User: How can an antibody grip a surface where greasy side chains alternate with charged ones, covering the first while accommodating the second? The target is a phage protein.

Target sequence: MKIKIEKEMNLPELIQWAWDNPKLSGNKRFYSNDVERNCCVTFDVDSILCNVTGYVSINDKFTVQEEI

Starting antibody Fv: VH: QVQLVQSGAEVKKPGASVKVSCKASGYTSDNYLISWVRQAPGQGLEWMGWIDFKTGDTNYAQKLQGRVTMTTDTSTSTAYMELRSLRSDDTAVYYCARISLDPDDNTALWGRGTLVTVSS VL: DIQMTQSPSSVSASVGDRVTITCRASQGIDDFLAWYQQKPGKAPKLLIYAADELQSGVPSRFSGSGSGTDFTLTISSLQPEDFATYYCQQLYNNGFTFGGGTKVEIK

Here is the predicted structure of the unmutated complex.
Amino acid sequence: MKIKIEKEMNLPELIQWAWDNPKLSGNKRFYSNDVERNCCVTFDVDSILCNVTGYVSINDKFTVQEEI
Amino acid sequence: QVQLVQSGAEVKKPGASVKVSCKASGYTSDNYLISWVRQAPGQGLEWMGWIDFKTGDTNYAQKLQGRVTMTTDTSTSTAYMELRSLRSDDTAVYYCARISLDPDDNTALWGRGTLVTVSS
Amino acid sequence: DIQMTQSPSSVSASVGDRVTITCRASQGIDDFLAWYQQKPGKAPKLLIYAADELQSGVPSRFSGSGSGTDFTLTISSLQPEDFATYYCQQLYNNGFTFGGGTKVEIK
């Protein structure tokens, strides 16, 4: 089945989702929904490694689009 | 083999609520949506909403907002759909269907349906 | 919510006929579309996913086409077991709405 859904996640949820879904999260970049926040979360091609550029607040949310 | 087993038929009066269950049996992941779909007698399929089985995230059809609640119990691999303030036009067969969130999984699973009759 | 307009609402055809059913989405949905067959008293059965991908175990006389807003299910040579109602479903956004259905009757 091919679907597209959209979810909003905080940083712990994003990381858990990314490692649970390596085929969807590999080589992806995620930015906070707060336009004033200068941060970025990335995952390597296999979604084994997570990199965070800048500071992420406990209140930051990331929009994740899942195309499956 | 994974199956979706739904609770039995129900007869309700207007104003009551109904809660239909959908149990995944067999070996399975928890990485899927349960989509609820109803069909009134002689009518087409109507999408009601979905729930992410692992996270509990939901999305409901606009016309049912405020009347429907979808939940899960991960310990029993069971999803629930509750419809409140029942009316006679809620008489339908209620289906659950599994949609995998794994891109390599194209299985299509539907429950057999649960008849809910709302009569005065 | 995305509206799915399915036509025709019914069709009467003979065994061996080519049957074409269409769905139109109220906005672009790329190829996030599925086709189902439903027989009376049964749950729907998935025929086509991703607009044109044949589900395992479905006969090759069924095919899907389209992208964007306009989609077609084709039965190349109608068989007696194809008497059923057919539905499209969009899966493009968080709401997963169905078309109104097409009842295929065998003459």
């Amino acid at each position: 089945m091919k679907i597209k859904i959209e979810k909003e996640m905080n940083l712990p949820e994003l990381i858990q989702w990314a490692w649970d879904n390596p085929k969807l999260s590999g080589n992806k970049r995620f930015y906070s929904n707060d336009v004033e926040r200068n941060c970025c979360v990335t995952f390597d091609v296999d979604s084994i490694l997570c990199n965070v550029t800048g500071y992420v607040s406990i209140n930051d949310k990331f929009t994740v689009q899942e195309e499956i | 083999q994974v199956q979706l087993v739904q609770s039995g038929a129900e007869v309700k009066k207007p104003g009551a609520s109904v809660k239909v269950s959908c149990k995944a049996s067999g070996y399975t992941s928890d990485n899927y949506l349960i989509s609820w779909v109803r069909q009134a007698p002689g009518q087409g399929l109507e999408w009601m909403g979905w729930i992410d089985f692992k996270t509990g995230d939901t999305n409901y059809a606009q016309k049912l907002q405020g009347r429907v609640t979808m939940t899960t119990d991960t310990s029993t691999s069971t999803a629930y759909m509750e419809l409140r303030s029942l009316r006679s036009d809620d008489t339908a067969v209620y289906y659950c269907a599994r949609i995998s969130l794994d891109p390599d999984d194209n299985t299509a699973l539907w429950g057999r349906g649960t008849l809910v009759t709302v009569s005065s | 919510d995305i509206q799915m307009t399915q036509s025709p609402s019914s069709v009467s055809a003979s065994v061996g006929d080519r049957v074409t059913i269409t769905c139109r989405a109220s906005q672009g949905i790329d190829d996030f579309l599925a086709w189902y067959q439903q027989k009376p008293g049964k749950a729907p059965k998935l025929l086509i996913y991703a607009a044109d991908e044949l589900q395992s175990g479905v006969p090759s006389r069924f095919s899907g086409s389209g992208s964007g807003t306009d989609f077609t299910l084709t039965i190349s040579s109608l068989q007696p077991e194809d008497f059923a109602t057919y539905y499209c479903q969009q899966l493009y956004n968080n709401g997963f709405t169905f078309g109104g259905g097409t009842k295929v009757e065998i003459k």

Model: The site centers on the target's opening stretch, where M1, I3 and I5 are interleaved with K2, K4, E6 and K7, beside a helix bearing D20 and K23. All structures and binding changes here are computed by a model, not measured. Antibody residues, numbered sequentially along each chain, are marked HC (heavy) or LC (light), and unmarked residues are the target's. Each candidate is compared with the template, the best design so far.

User: Would a candidate with HC I99V/L101F/D105A and LC F32I lose grip on the target?

Model: Yes, its predicted grip loosens. In the template, HC I99 lies against M1 and I3, HC L101 meets I68, HC D105 grazes M1, and LC F32 covers K2, I3, K4 and E67. The candidate has no reliable pose, so the damage cannot be traced.

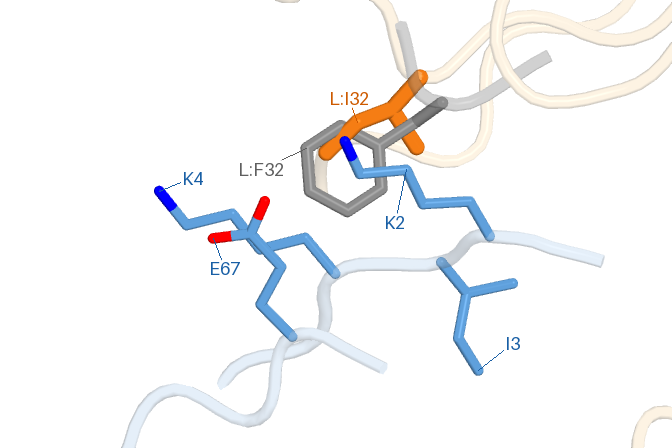
LC F32I with target K2, I3, K4 and E67, showing the old side chain in gray, the new in orange and the target in blue. The close-ups each come from a single predicted structure, whose polar contacts are dashed; the text counts only contacts that most of the models share.

User: Does HC K54E/N106D with LC N93S/N94S improve binding, or is it a liability?

Model: It's a predicted liability. HC K54 normally forms a salt bridge with D20, which a glutamate might repel, and LC N94 hydrogen-bonds to the E6 backbone. The other replaced residues only brush M1 and K4. The new pose is too uncertain to confirm a cause.

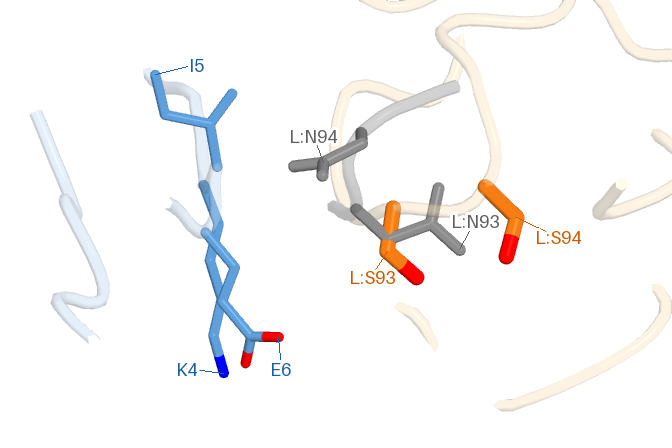
LC N94S/N93S laid onto the template's pose, with target K4, I5 and E6.

User: What would you expect LC D31Y to do to binding strength?

Model: Probably nothing, by the prediction. This CDR-L1 aspartate's salt bridge with K2 gives way to a tyrosine that skims K2 and E67. New contacts may compensate: LC Y49 and the HC P103 backbone engage K2, and HC D57 pairs with K7.

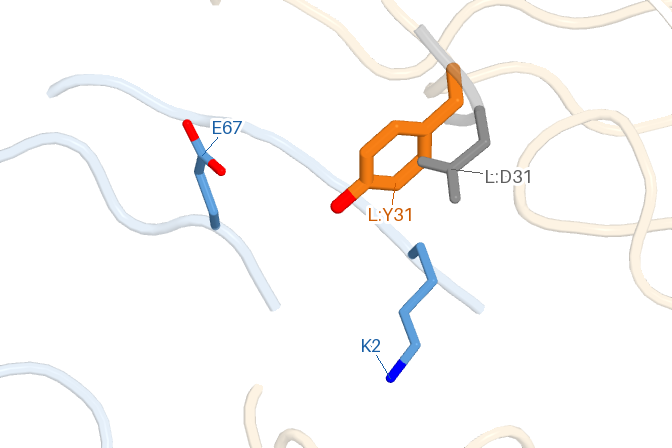
LC D31Y with target K2 and E67.

User: Does the HC D57Y candidate hold onto the target as well as before?

Model: Yes, and even better in the model. The CDR-H2 aspartate hardly reaches K7, whereas tyrosine lies along it and hydrogen-bonds to the E8 backbone. HC W50 also settles against K7. Lysine's long hydrocarbon stem suits aromatic neighbors, which plausibly contributes. This becomes the template.

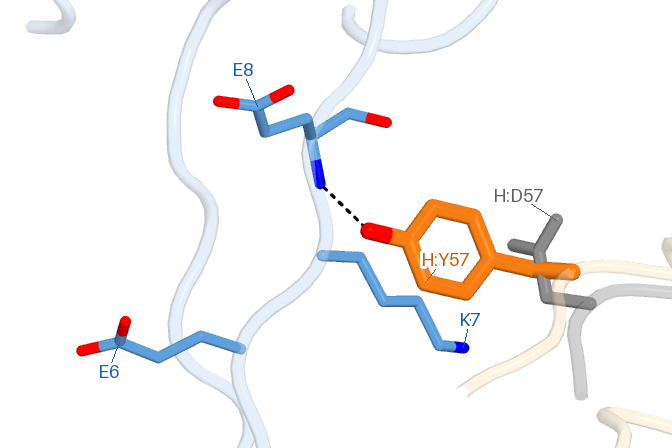
HC D57Y with target E6, K7 and E8.

User: Would HC T55D/Y57H with LC L91V/N93S loosen the grip?

Model: Yes, the computed grip loosens. HC D55 gains a salt bridge with K7, but HC H57 loses the E8 hydrogen bond. LC V91 keeps I3 and the K4 backbone bond, while it, HC I99 and LC L46 all lose M1. LC S93 still just grazes K4. The losses may outweigh the new charge pair.

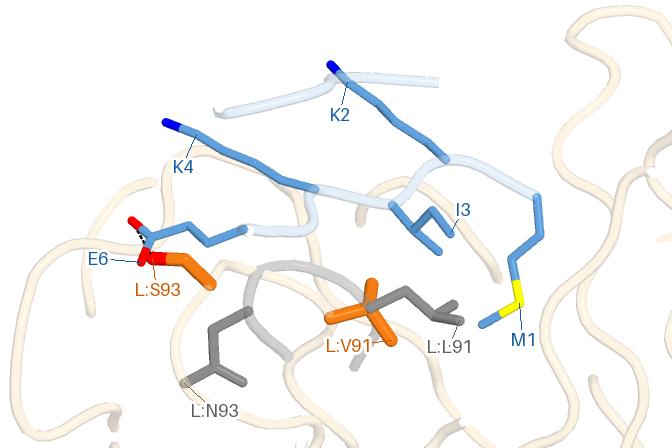
LC L91V/N93S with target M1, K2, I3, K4 and E6.

User: Is HC K54D with LC A50K/Y92W/N93I an improvement or a liability?

Model: A large liability, as modelled. LC K50 puts a positive charge beside K2, and HC D54 loses a faint contact with D20. Repulsion is a plausible culprit, though it isn't isolated. LC W92 still rests on K4, and LC I93 even adds a K4 backbone bond and contact with E6.

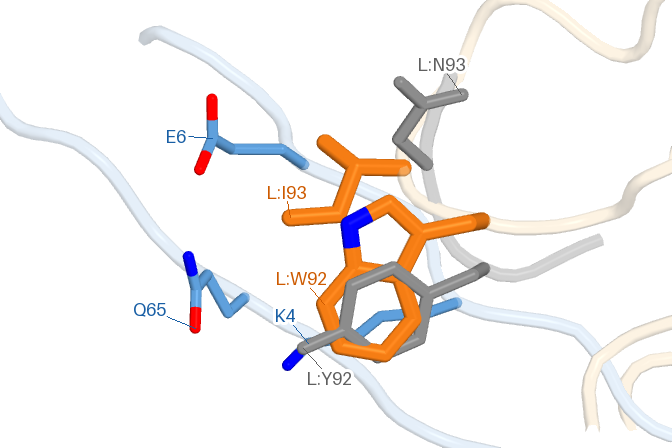
LC N93I/Y92W with target K4, E6 and Q65.

User: What should HC L101E do to binding, if anything?

Model: Probably nothing, the model suggests. This CDR-H3 leucine only brushes I3, I5, E66 and I68. Glutamate leans on I68 and forms a salt bridge with K7, but sits near the negative E66, so the effects may cancel. Elsewhere HC K54 pairs with D20, while HC N106 and LC Y49 let go of M1.

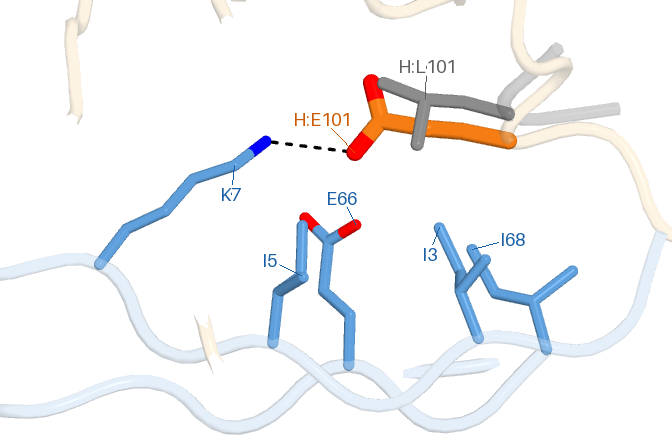
HC L101E with target I3, I5, K7, E66 and I68.

User: Does LC F32V hold on as well as the template?

Model: Yes, about as well in the prediction. Valine keeps K2 and I3 but gives up the ring's reach to K4 and E67. Those outer contacts appear dispensable, although a renewed salt bridge between HC K54 and D20 could mask a cost.

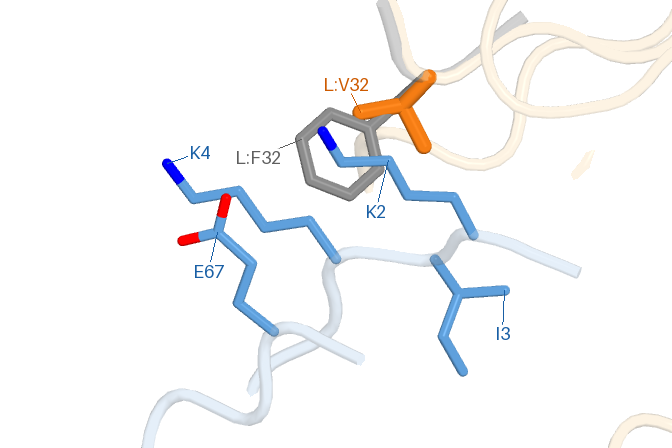
LC F32V with target K2, I3, K4 and E67.

User: Would HC N106T with LC D31Y/A50G/N93D lose grip?

Model: No, its predicted grip stays about the same. HC T106 loses the hydrogen bond to M1's backbone, and LC G50 withdraws from K2. LC Y31 trades the K2 salt bridge for a hydrogen bond to E67, while LC E53 takes over pairing with K2. LC D93 bonds to K4's backbone but brings like charge near E6. These exchanges seem to balance.

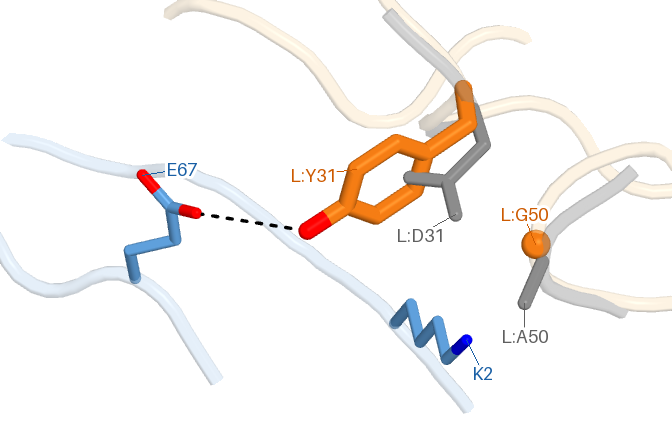
LC D31Y/A50G with target K2 and E67.

User: Does HC D52Y with LC D31R/Y49L/Y92D help or hurt?

Model: It hurts badly in the prediction. It removes the acids that pair with K7 and K2, HC D52 and LC D31, and the rings against M1 and K4, LC Y49 and LC Y92. Arginine might also repel K2, but no dependable pose emerges to show it.

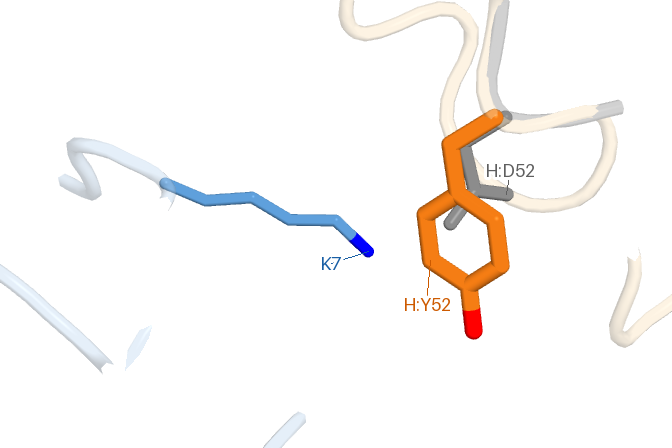
HC D52Y laid onto the template's pose, with target K7.

User: What do you expect from HC L101V?

Model: Probably weaker binding, according to the model. Valine rests against I68 but lacks leucine's glancing contacts with I3, I5 and E66. Since glutamate is tolerated here, reach may matter more than greasiness, though the contacts don't fully explain the drop.

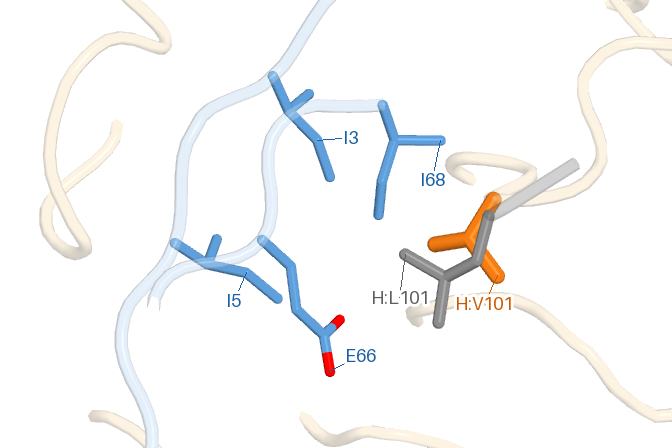
HC L101V with target I3, I5, E66 and I68.

User: Does HC I99V still hold on as well?

Model: Yes, its computed hold is about equal. The shorter CDR-H3 side chain loses M1 but stays against I3, suggesting that its contact with M1 is expendable.

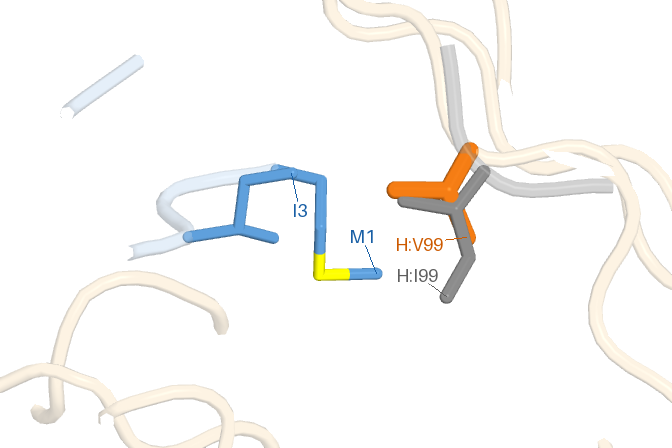
HC I99V with target M1 and I3.

User: Would HC L33K with LC F32L/Y49F/N94L lose grip?

Model: Yes, its predicted grip loosens sharply. HC L33 normally covers I5, where burying a charge could be costly. Leucine also lacks the amide of LC N94, which bonds to the E6 backbone, and the rings at K2 and M1 change too. The model cannot place this candidate with confidence, so these remain suspicions.

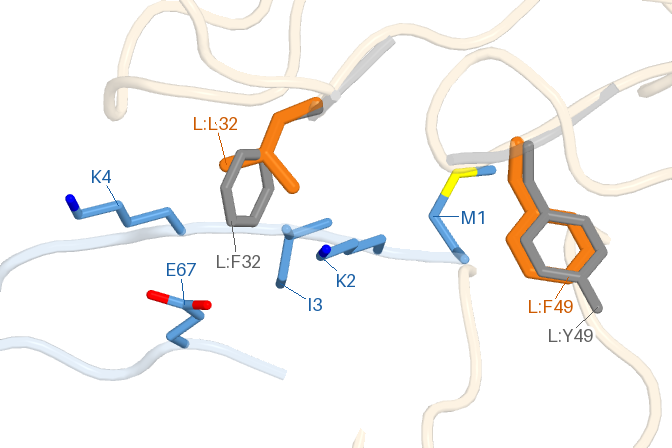
LC F32L/Y49F laid onto the template's pose, with target M1, K2, I3, K4 and E67.

User: Is HC L101E with LC D31Y/L91G/G95S a gain or a liability?

Model: It improves predicted binding and becomes the template. HC E101 pairs with K7 despite nearby E66, and LC Y31 gives up the K2 salt bridge. In CDR-L3, LC G91 sheds contact with M1 and I3 but keeps its K4 backbone bond, while LC S95 makes no lasting contact.

New polar links appear along the helix: HC N31 with N21, HC K54 with D20, and HC D102 with K23. Perhaps removing the leucine lets the antibody reseat. However, HC L101E and LC D31Y are each neutral alone and the CDR-L3 mutations are not isolated, so the credit belongs to the combination.

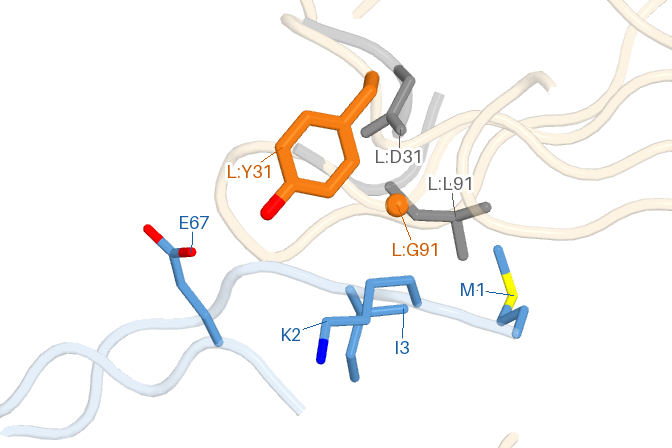
LC L91G/D31Y with target M1, K2, I3 and E67.

User: What would HC Y57K/D102R with LC Y31D/N94S do to binding strength?

Model: Probably weaken it greatly, the model says. HC R102 loses the K23 salt bridge, HC P103 leaves K23 and K2, and HC N31 releases N21. HC K57 and LC S94 keep their backbone bonds but lie less fully against E8 and E6, while LC D31 regains its K2 salt bridge. Losing the helix contacts may explain much of the fall.

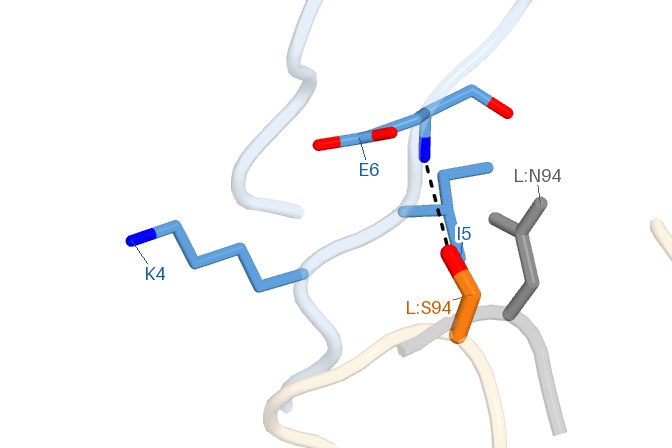
LC N94S with target K4, I5 and E6.

User: Which design is best overall?

Model: The one carrying HC D57Y/L101E and LC D31Y/L91G/G95S. Its modelled interface is confident, and its predicted binding is far better than the start's.

Final sequence: VH: QVQLVQSGAEVKKPGASVKVSCKASGYTSDNYLISWVRQAPGQGLEWMGWIDFKTGYTNYAQKLQGRVTMTTDTSTSTAYMELRSLRSDDTAVYYCARISEDPDDNTALWGRGTLVTVSS VL: DIQMTQSPSSVSASVGDRVTITCRASQGIDYFLAWYQQKPGKAPKLLIYAADELQSGVPSRFSGSGSGTDFTLTISSLQPEDFATYYCQQGYNNSFTFGGGTKVEIK

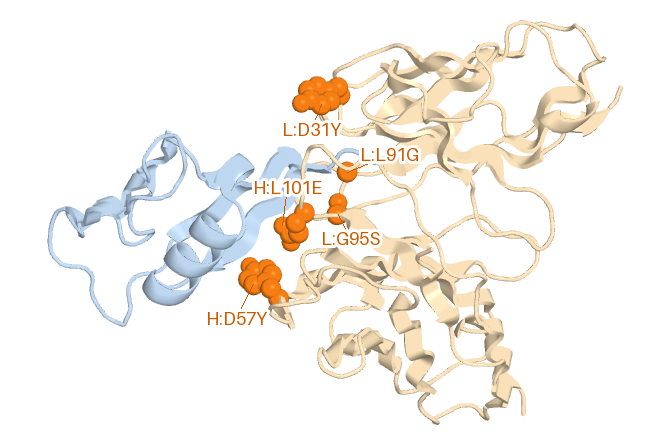
The final complex, with the target pale blue, the antibody pale orange and side chains that differ from the start as orange spheres.

User: So what does this target want from a binder?

Model: The predictions favor nonpolar cover for I3 and I5, from HC L33, W50 and I99 and LC F96, with LC Y49 against M1. LC positions 91, 93 and 94 hydrogen-bond to the K4 backbone, and LC N94 also to that of E6. K7 suits aromatics along its stem, HC W50 and Y57, and acids at its tip, HC D52 and E101. HC Y57 is the only mutation that helps alone. On the helix, the favored design pairs HC D102 and D104 with K23, and HC K54 with D20.

Valine is tolerated at HC 99 and LC 32, and the LC D31 salt bridge is optional. The predictions discourage valine at HC 101. Less certainly, because these come only in combinations, they discourage positive charges near K2 or K23, a charge over I5, and acids facing D20.